# An antibody Fv against a YceI-like protein

The target was a lipid/polyisoprenoid-binding YceI-like domain-containing protein from a Gammaproteobacteria bacterium.

Target sequence, possibly one domain of the protein: MKNIDGIYKVDMLGPFGWEHFSPAFIHDGEYRSASAEHFTHGTYAAEDHGFQMEGNLTQHADHRLLFGRKDIKELPIKFIGRIDDDVIDGEARVTDGSRHSLRFRLNRLPSLN

Starting Fv, numbered sequentially along each chain: VH: EVQLVESGGGLVQPGGSLRLSCAASEFTFSKYDMSWVRQAPGKGLEWVSVILTDGRTNYADSVKGRFTISRDNSKNTLYLQMNSLRAEDTGVYYCARFDDTWFDYWGQGTLVTVSS VL: DIQMTQSPSSLSASVGDRVTITCQASQDIGFNLNWYQQKPGKAPKLLIFDADELETGVPSRFSASGSGTDFTFTISSLQPEDIATYYCHQSFKAPLTFGQGTRLEIK

All structures and effects described here were computed from a predicted model of the interface, and none was measured.

## The light-chain loops and the rim around target Phe16

The first design, light-chain F31M/K93Q, was predicted to bind about as well as the start. In CDR-L1, methionine lay against target Arg99 just as Phe31 had, so that contact apparently did not need an aromatic ring. In CDR-L3, glutamine only grazed target Pro15, like the lysine before it. The starting Fv remained the working design.

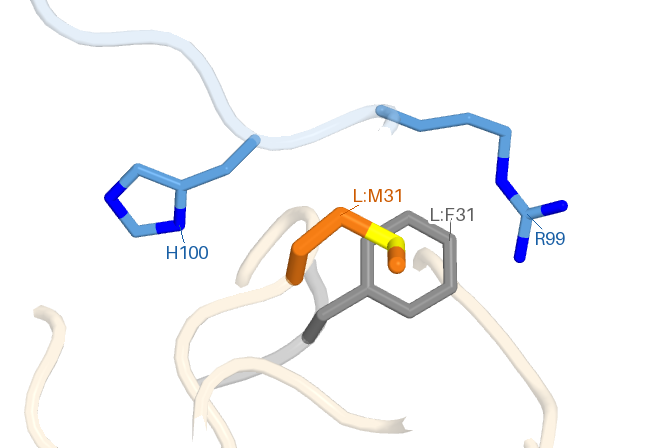
Light-chain F31M near target Arg99 and His100, with the old side chain in gray, the new one in orange and target residues in blue. These views use one predicted model apiece and draw its polar contacts as dashes; the discussion ignores those that don't recur across predictions.

Heavy-chain F98R with light-chain F31L left predicted affinity essentially unchanged. Phe98 in CDR-H3 had touched target Pro15 and Phe16, whereas arginine reached only Phe16; light-chain Leu31 still met target Arg99. Heavy-chain Asp100 gained a hydrogen bond to the backbone of target Gly68, while other contacts lapsed, including the salt bridge from heavy-chain Lys31 to target Glu37. Gains and losses may have balanced, and neither mutation was kept.

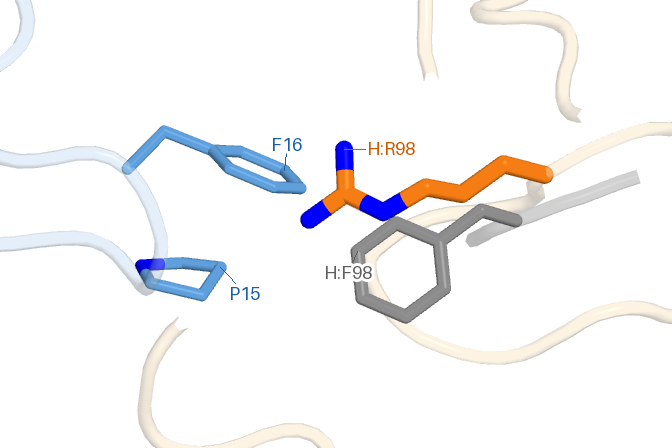
Heavy-chain F98R beside target Pro15 and Phe16.

Combining heavy-chain R56F with light-chain S91L also made little difference to predicted binding. Position 56 in CDR-H2 traded a hydrogen bond to the backbone of target Trp18 for contact with target Phe16, and Leu91 in CDR-L3 brushed target Pro15 as lightly as serine had. Nearby, heavy-chain Asp33 formed a salt bridge with target Arg64, and heavy-chain Phe98 lost touch with target Pro15. The working design stayed as it was.

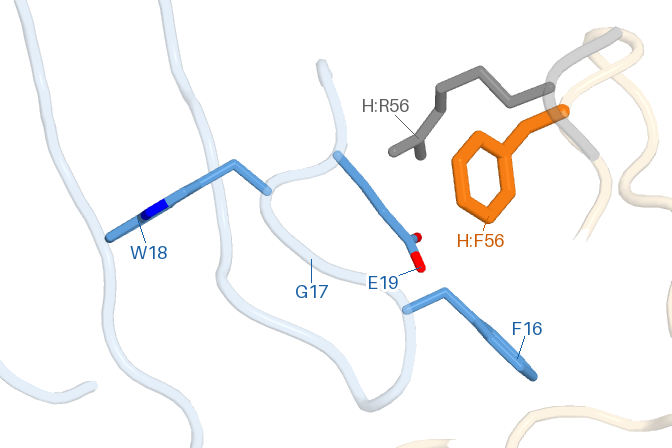
Heavy-chain R56F alongside target residues Phe16 to Glu19.

The design carrying heavy-chain N58H and light-chain L96E was predicted to bind more weakly. Asn58 in CDR-H2 and Leu96 in CDR-L3 had both rested against target Phe16, and after the change the Fv could not be placed reliably on the target. A carboxylate beside that nonpolar ring would be costly to strip of water, which made Glu96 a plausible cause, though the histidine could have contributed. Both were discarded.

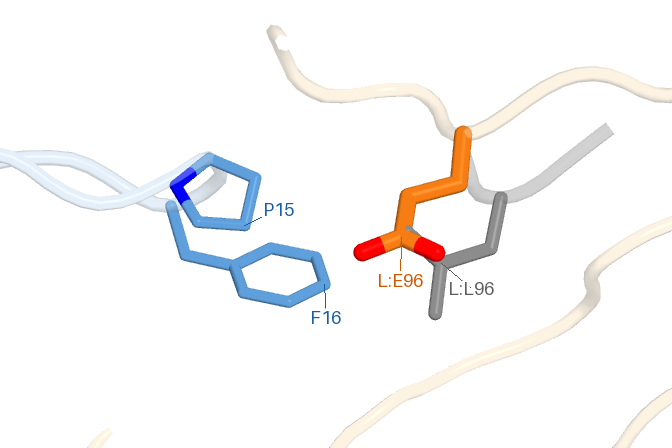
Light-chain L96E with target Pro15 and Phe16.

## CDR-H3, CDR-H1 and the loop around target Arg64

With heavy-chain D99N, the Fv was predicted to bind more tightly. Asp99 in CDR-H3 had been only loosely in touch with target Arg64 and Lys70, forming no salt bridge despite its charge. Asparagine settled against target Leu65, and heavy-chain Thr28 in CDR-H1 gained hydrogen bonds to target Asp62. Removing a poorly compensated charge probably let the heavy chain sit more snugly along this loop. The D99N variant became the working design.

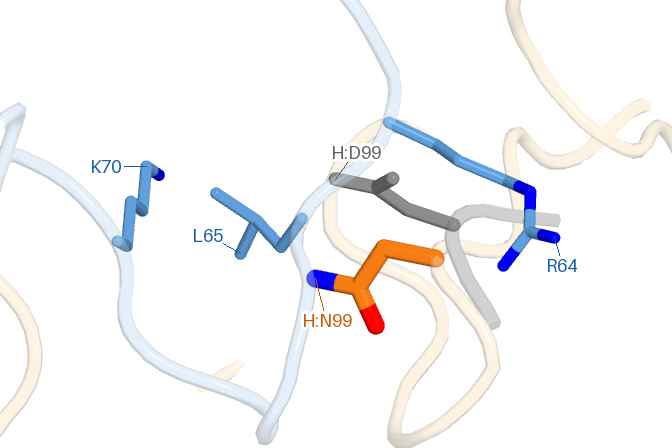
Heavy-chain D99N among target Arg64, Leu65 and Lys70.

Adding heavy-chain Y105F produced no appreciable change in predicted affinity. Neither tyrosine nor phenylalanine at this end of CDR-H3 held a lasting contact with the target, although heavy-chain Trp102 picked up one with target Lys70. The hydroxyl seemed dispensable, and the working design retained Tyr105.

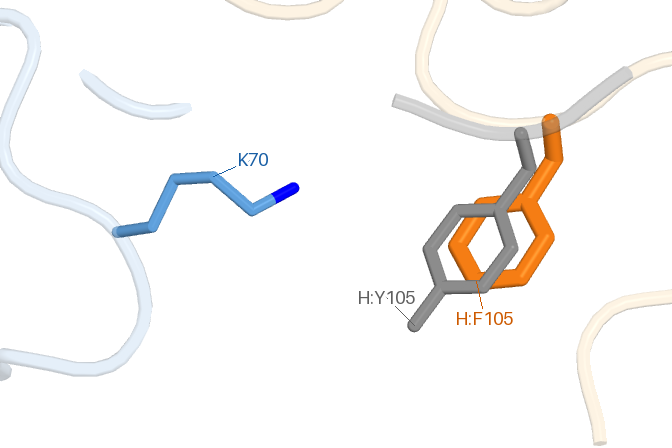
Heavy-chain Y105F near target Lys70.

Heavy-chain K31R was predicted to bind much like the working design. Lys31 in CDR-H1 lay against target Glu37 and His63, forming a salt bridge to the glutamate and a main-chain hydrogen bond with target Arg64. Arginine preserved all of this and also reached target Asp62. Either positive side chain appeared to suit this acidic spot, and the lysine stayed.

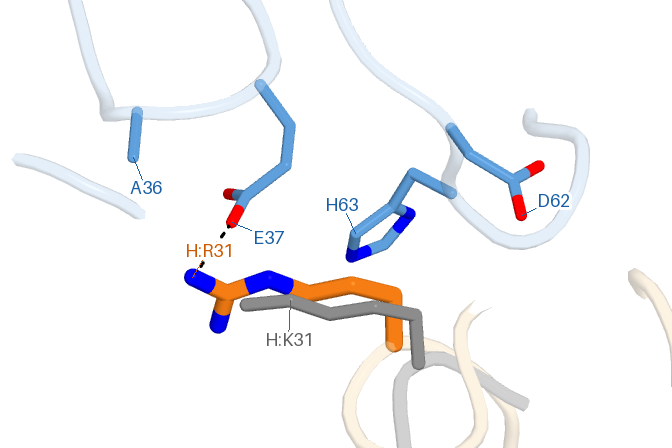
Heavy-chain K31R with target Ala36, Glu37, Asp62 and His63.

## The light-chain surface from target Pro15 to Lys70

Predicted affinity was far lower for light-chain F31L/L96D. The original residues had contacted target Arg99 and Phe16, respectively, but the mutant gave no trustworthy binding geometry. Since F31L had been tolerated in an earlier pair, suspicion fell on Asp96, which again put a negative charge beside the target's aromatic ring. The pair was dropped.

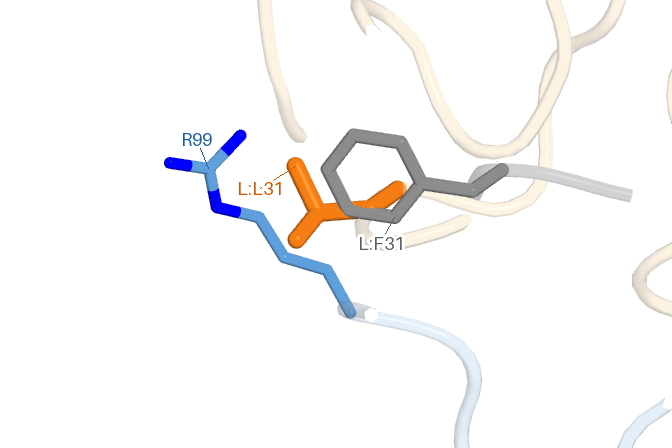
Light-chain F31L next to target Arg99.

Light-chain A94F, on its own, was predicted to bind far worse. Ala94 in CDR-L3 made a main-chain hydrogen bond with target Pro15 while touching target Phe16. With phenylalanine there, the model no longer settled on a clear complex. The likely problem was space: a backbone that approached so closely left little room for a large ring, however hydrophobic. Alanine was retained.

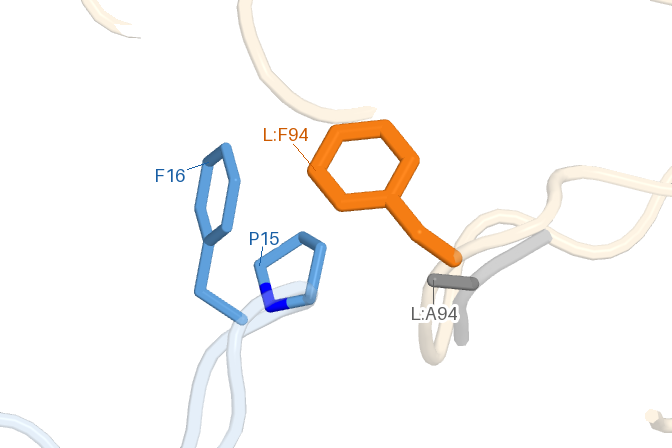
Light-chain A94F beside target Pro15 and Phe16.

Light-chain F31M/F49S came out level with the working design in predicted affinity. Methionine again maintained the contact with target Arg99. Framework residue Phe49 had only skimmed target Gly68, whereas serine made a hydrogen bond to target Lys70, which heavy-chain Trp102 also contacted. A new bond at the edge of the interface may have been worth little more than the bonds to water it replaced. Neither mutation was carried forward.

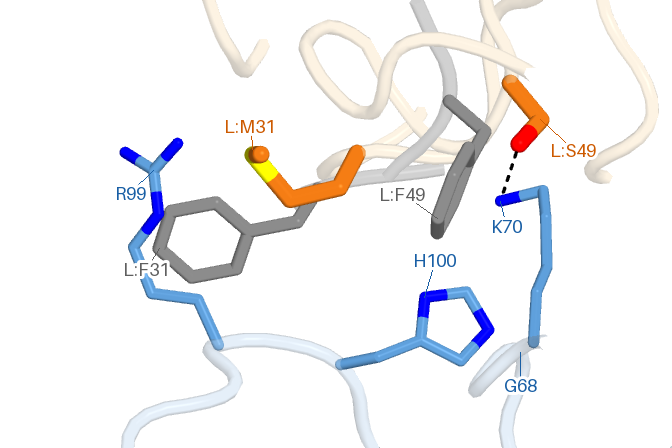
Light-chain F31M/F49S with target Gly68, Lys70, Arg99 and His100.

## CDR-H1 and the pocket between the chains

Heavy-chain F27R together with light-chain K93W lowered predicted affinity. Tryptophan extended the marginal contact of Lys93 into real packing against target Leu13 and Pro15. In CDR-H1, however, Arg27 lost the faint contact Phe27 had made with target Asp62, and hydrogen bonds disappeared between heavy-chain Thr28 and target Asp62 and between heavy-chain Lys31 and target Arg64. Phe27 may have supported the shape of its loop, although the pairing left the cause uncertain. The working design was unchanged.

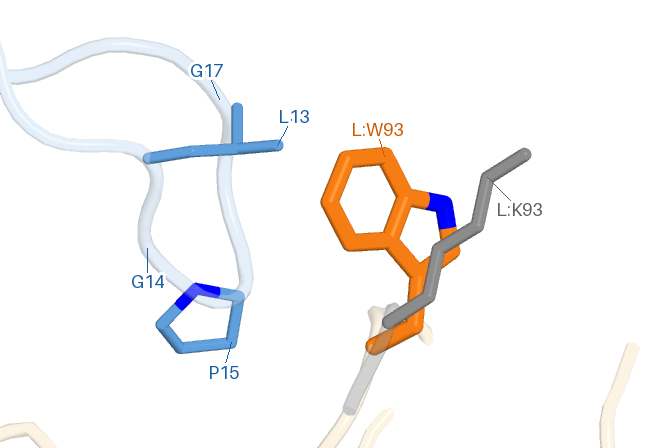
Light-chain K93W near target Leu13, Gly14, Pro15 and Gly17.

For heavy-chain V50Y with light-chain L96S, predicted binding was far weaker. Val50 in CDR-H2 and Leu96 had both lined the pocket for target Phe16, and no dependable docking arrangement emerged once they were replaced. Tyrosine could have crowded the pocket, while serine would have removed part of its nonpolar wall. Their effects could not be separated, and both were set aside.

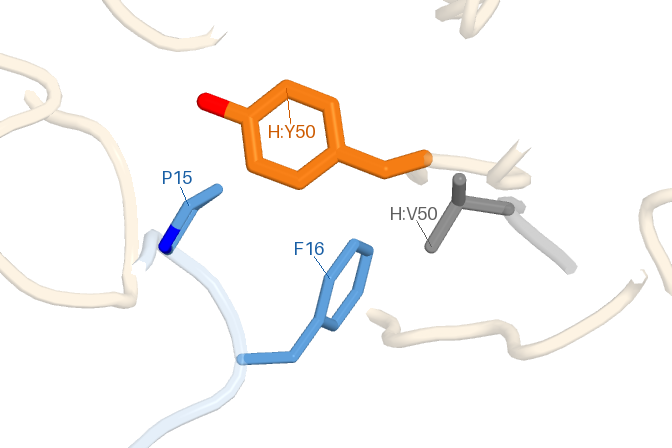
Heavy-chain V50Y with target Pro15 and Phe16.

The single mutation light-chain L96M was predicted to bind worse. Methionine still touched target Phe16, but heavy-chain Thr28 lost its backbone hydrogen bond to target Asp62, and heavy-chain Tyr32 lost its hold on the same residue. The local contacts did not explain those distant losses. One possibility was that leucine's branched shape seated the whole Fv better, which would fit the lower predicted affinity of every design that replaced it. Leu96 stayed.

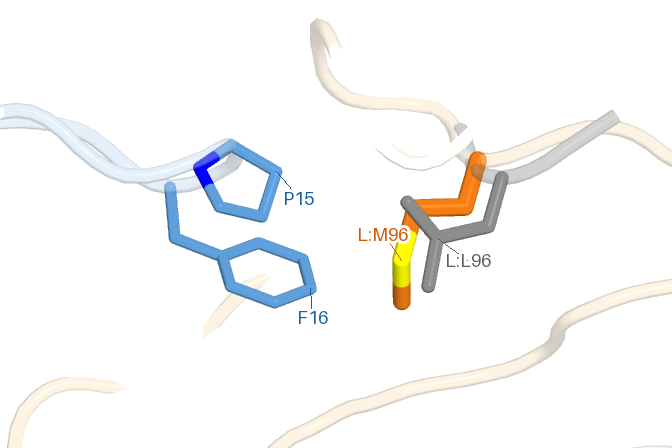
Light-chain L96M beside target Pro15 and Phe16.

## The surface facing target Glu19, Arg64 and Pro15

Heavy-chain D33H with light-chain S91A was predicted to bind far more tightly. Asp33 in CDR-H1 had scarcely reached target Arg64; histidine lay against it and made hydrogen bonds to both Arg64 and target Glu19. An imidazole can donate and accept hydrogen bonds, so it plausibly suited these oppositely charged neighbors better than a carboxylate, which would repel the glutamate.

Light-chain Ala91 remained at the fringe of target Pro15, but heavy-chain Asp100 and light-chain Leu96 now closed against that proline, while heavy-chain Asn99 lost its contact with target Leu65. The histidine offered the more visible explanation, yet the smaller alanine might have helped the pocket close, and neither was tested alone. Both joined D99N in the working design.

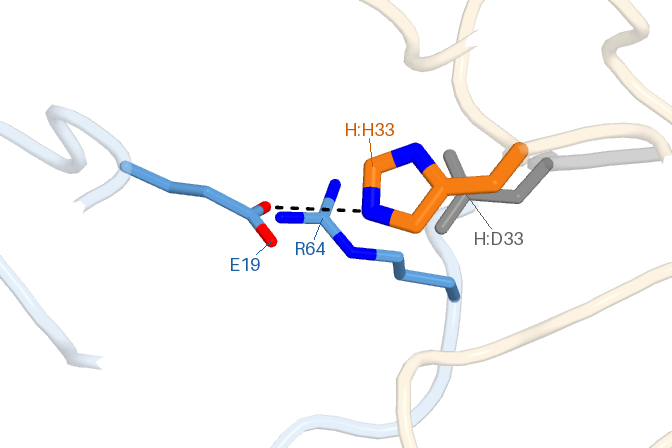
Heavy-chain D33H with target Glu19 and Arg64.

Heavy-chain F98I/Y105R gave a much lower predicted affinity. Isoleucine kept the contact with target Phe16 but not Pro15, and Arg105 lacked even the tyrosine's slight contact with target Lys70. Heavy-chain Trp47 and Asn58 came away from target Phe16, while heavy-chain Asn99 and Asp100 gained contacts with target Leu65.

Losing Pro15 contact at position 98 was an insufficient explanation, since the F98R design had lost it too without a predicted penalty. The wider loosening of the pocket probably mattered more, whether it came from the branched isoleucine or from a new positive charge near target Lys70. Neither mutation was kept.

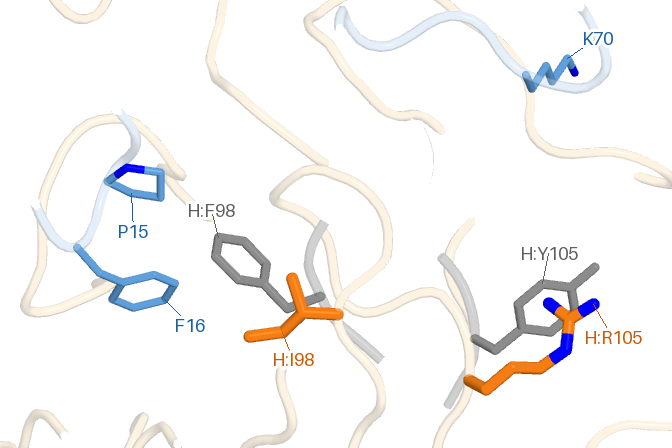
Heavy-chain F98I/Y105R with target Pro15, Phe16 and Lys70.

## What the target wanted

The best design carried heavy-chain D33H/D99N and light-chain S91A. It had a confidently modelled interface and was predicted to bind far better than the start.

Final sequence: VH: EVQLVESGGGLVQPGGSLRLSCAASEFTFSKYHMSWVRQAPGKGLEWVSVILTDGRTNYADSVKGRFTISRDNSKNTLYLQMNSLRAEDTGVYYCARFNDTWFDYWGQGTLVTVSS VL: DIQMTQSPSSLSASVGDRVTITCQASQDIGFNLNWYQQKPGKAPKLLIFDADELETGVPSRFSASGSGTDFTFTISSLQPEDIATYYCHQAFKAPLTFGQGTRLEIK

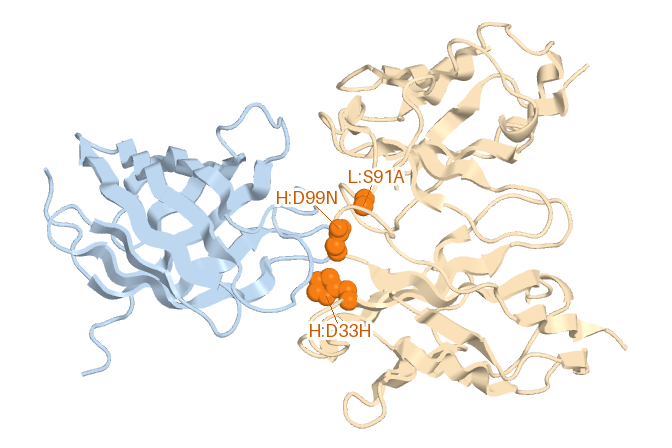
The final complex, with the target in pale blue, the binder in pale orange and side chains that differ from the start as orange spheres.

The predictions favored a close-fitting, largely nonpolar pocket around target Pro15 and Phe16. Heavy-chain Trp47, Val50, Leu52, Asn58 and Phe98 lined it, together with light-chain Ala94 and Leu96. The clearest preferences were for a small side chain at light-chain 94 and for leucine at light-chain 96, where even methionine fell short.

Along target Asp62 to Arg64, they favored well-matched polar groups: hydrogen bonds from heavy-chain Thr28 and Tyr32, lysine or arginine at heavy-chain 31 facing target Glu37, and neutral asparagine at heavy-chain 99. The best design also placed heavy-chain His33 between target Glu19 and Arg64, alongside a small alanine at light-chain 91, and kept the salt bridge from heavy-chain Asp100 to target Arg64.

At the edge, light-chain Asp52 and Glu55 paired with target Arg99 and Lys70, and light-chain Asp50 bonded to target His100, though these were never varied. Phenylalanine, methionine or leucine could serve at light-chain 31, and extra peripheral contacts brought little predicted benefit. The changes to avoid, by these predictions, were added bulk inside the pocket for target Phe16, acidic or small polar residues at light-chain 96, and substitutions that loosened the hold of CDR-H1 on target Asp62.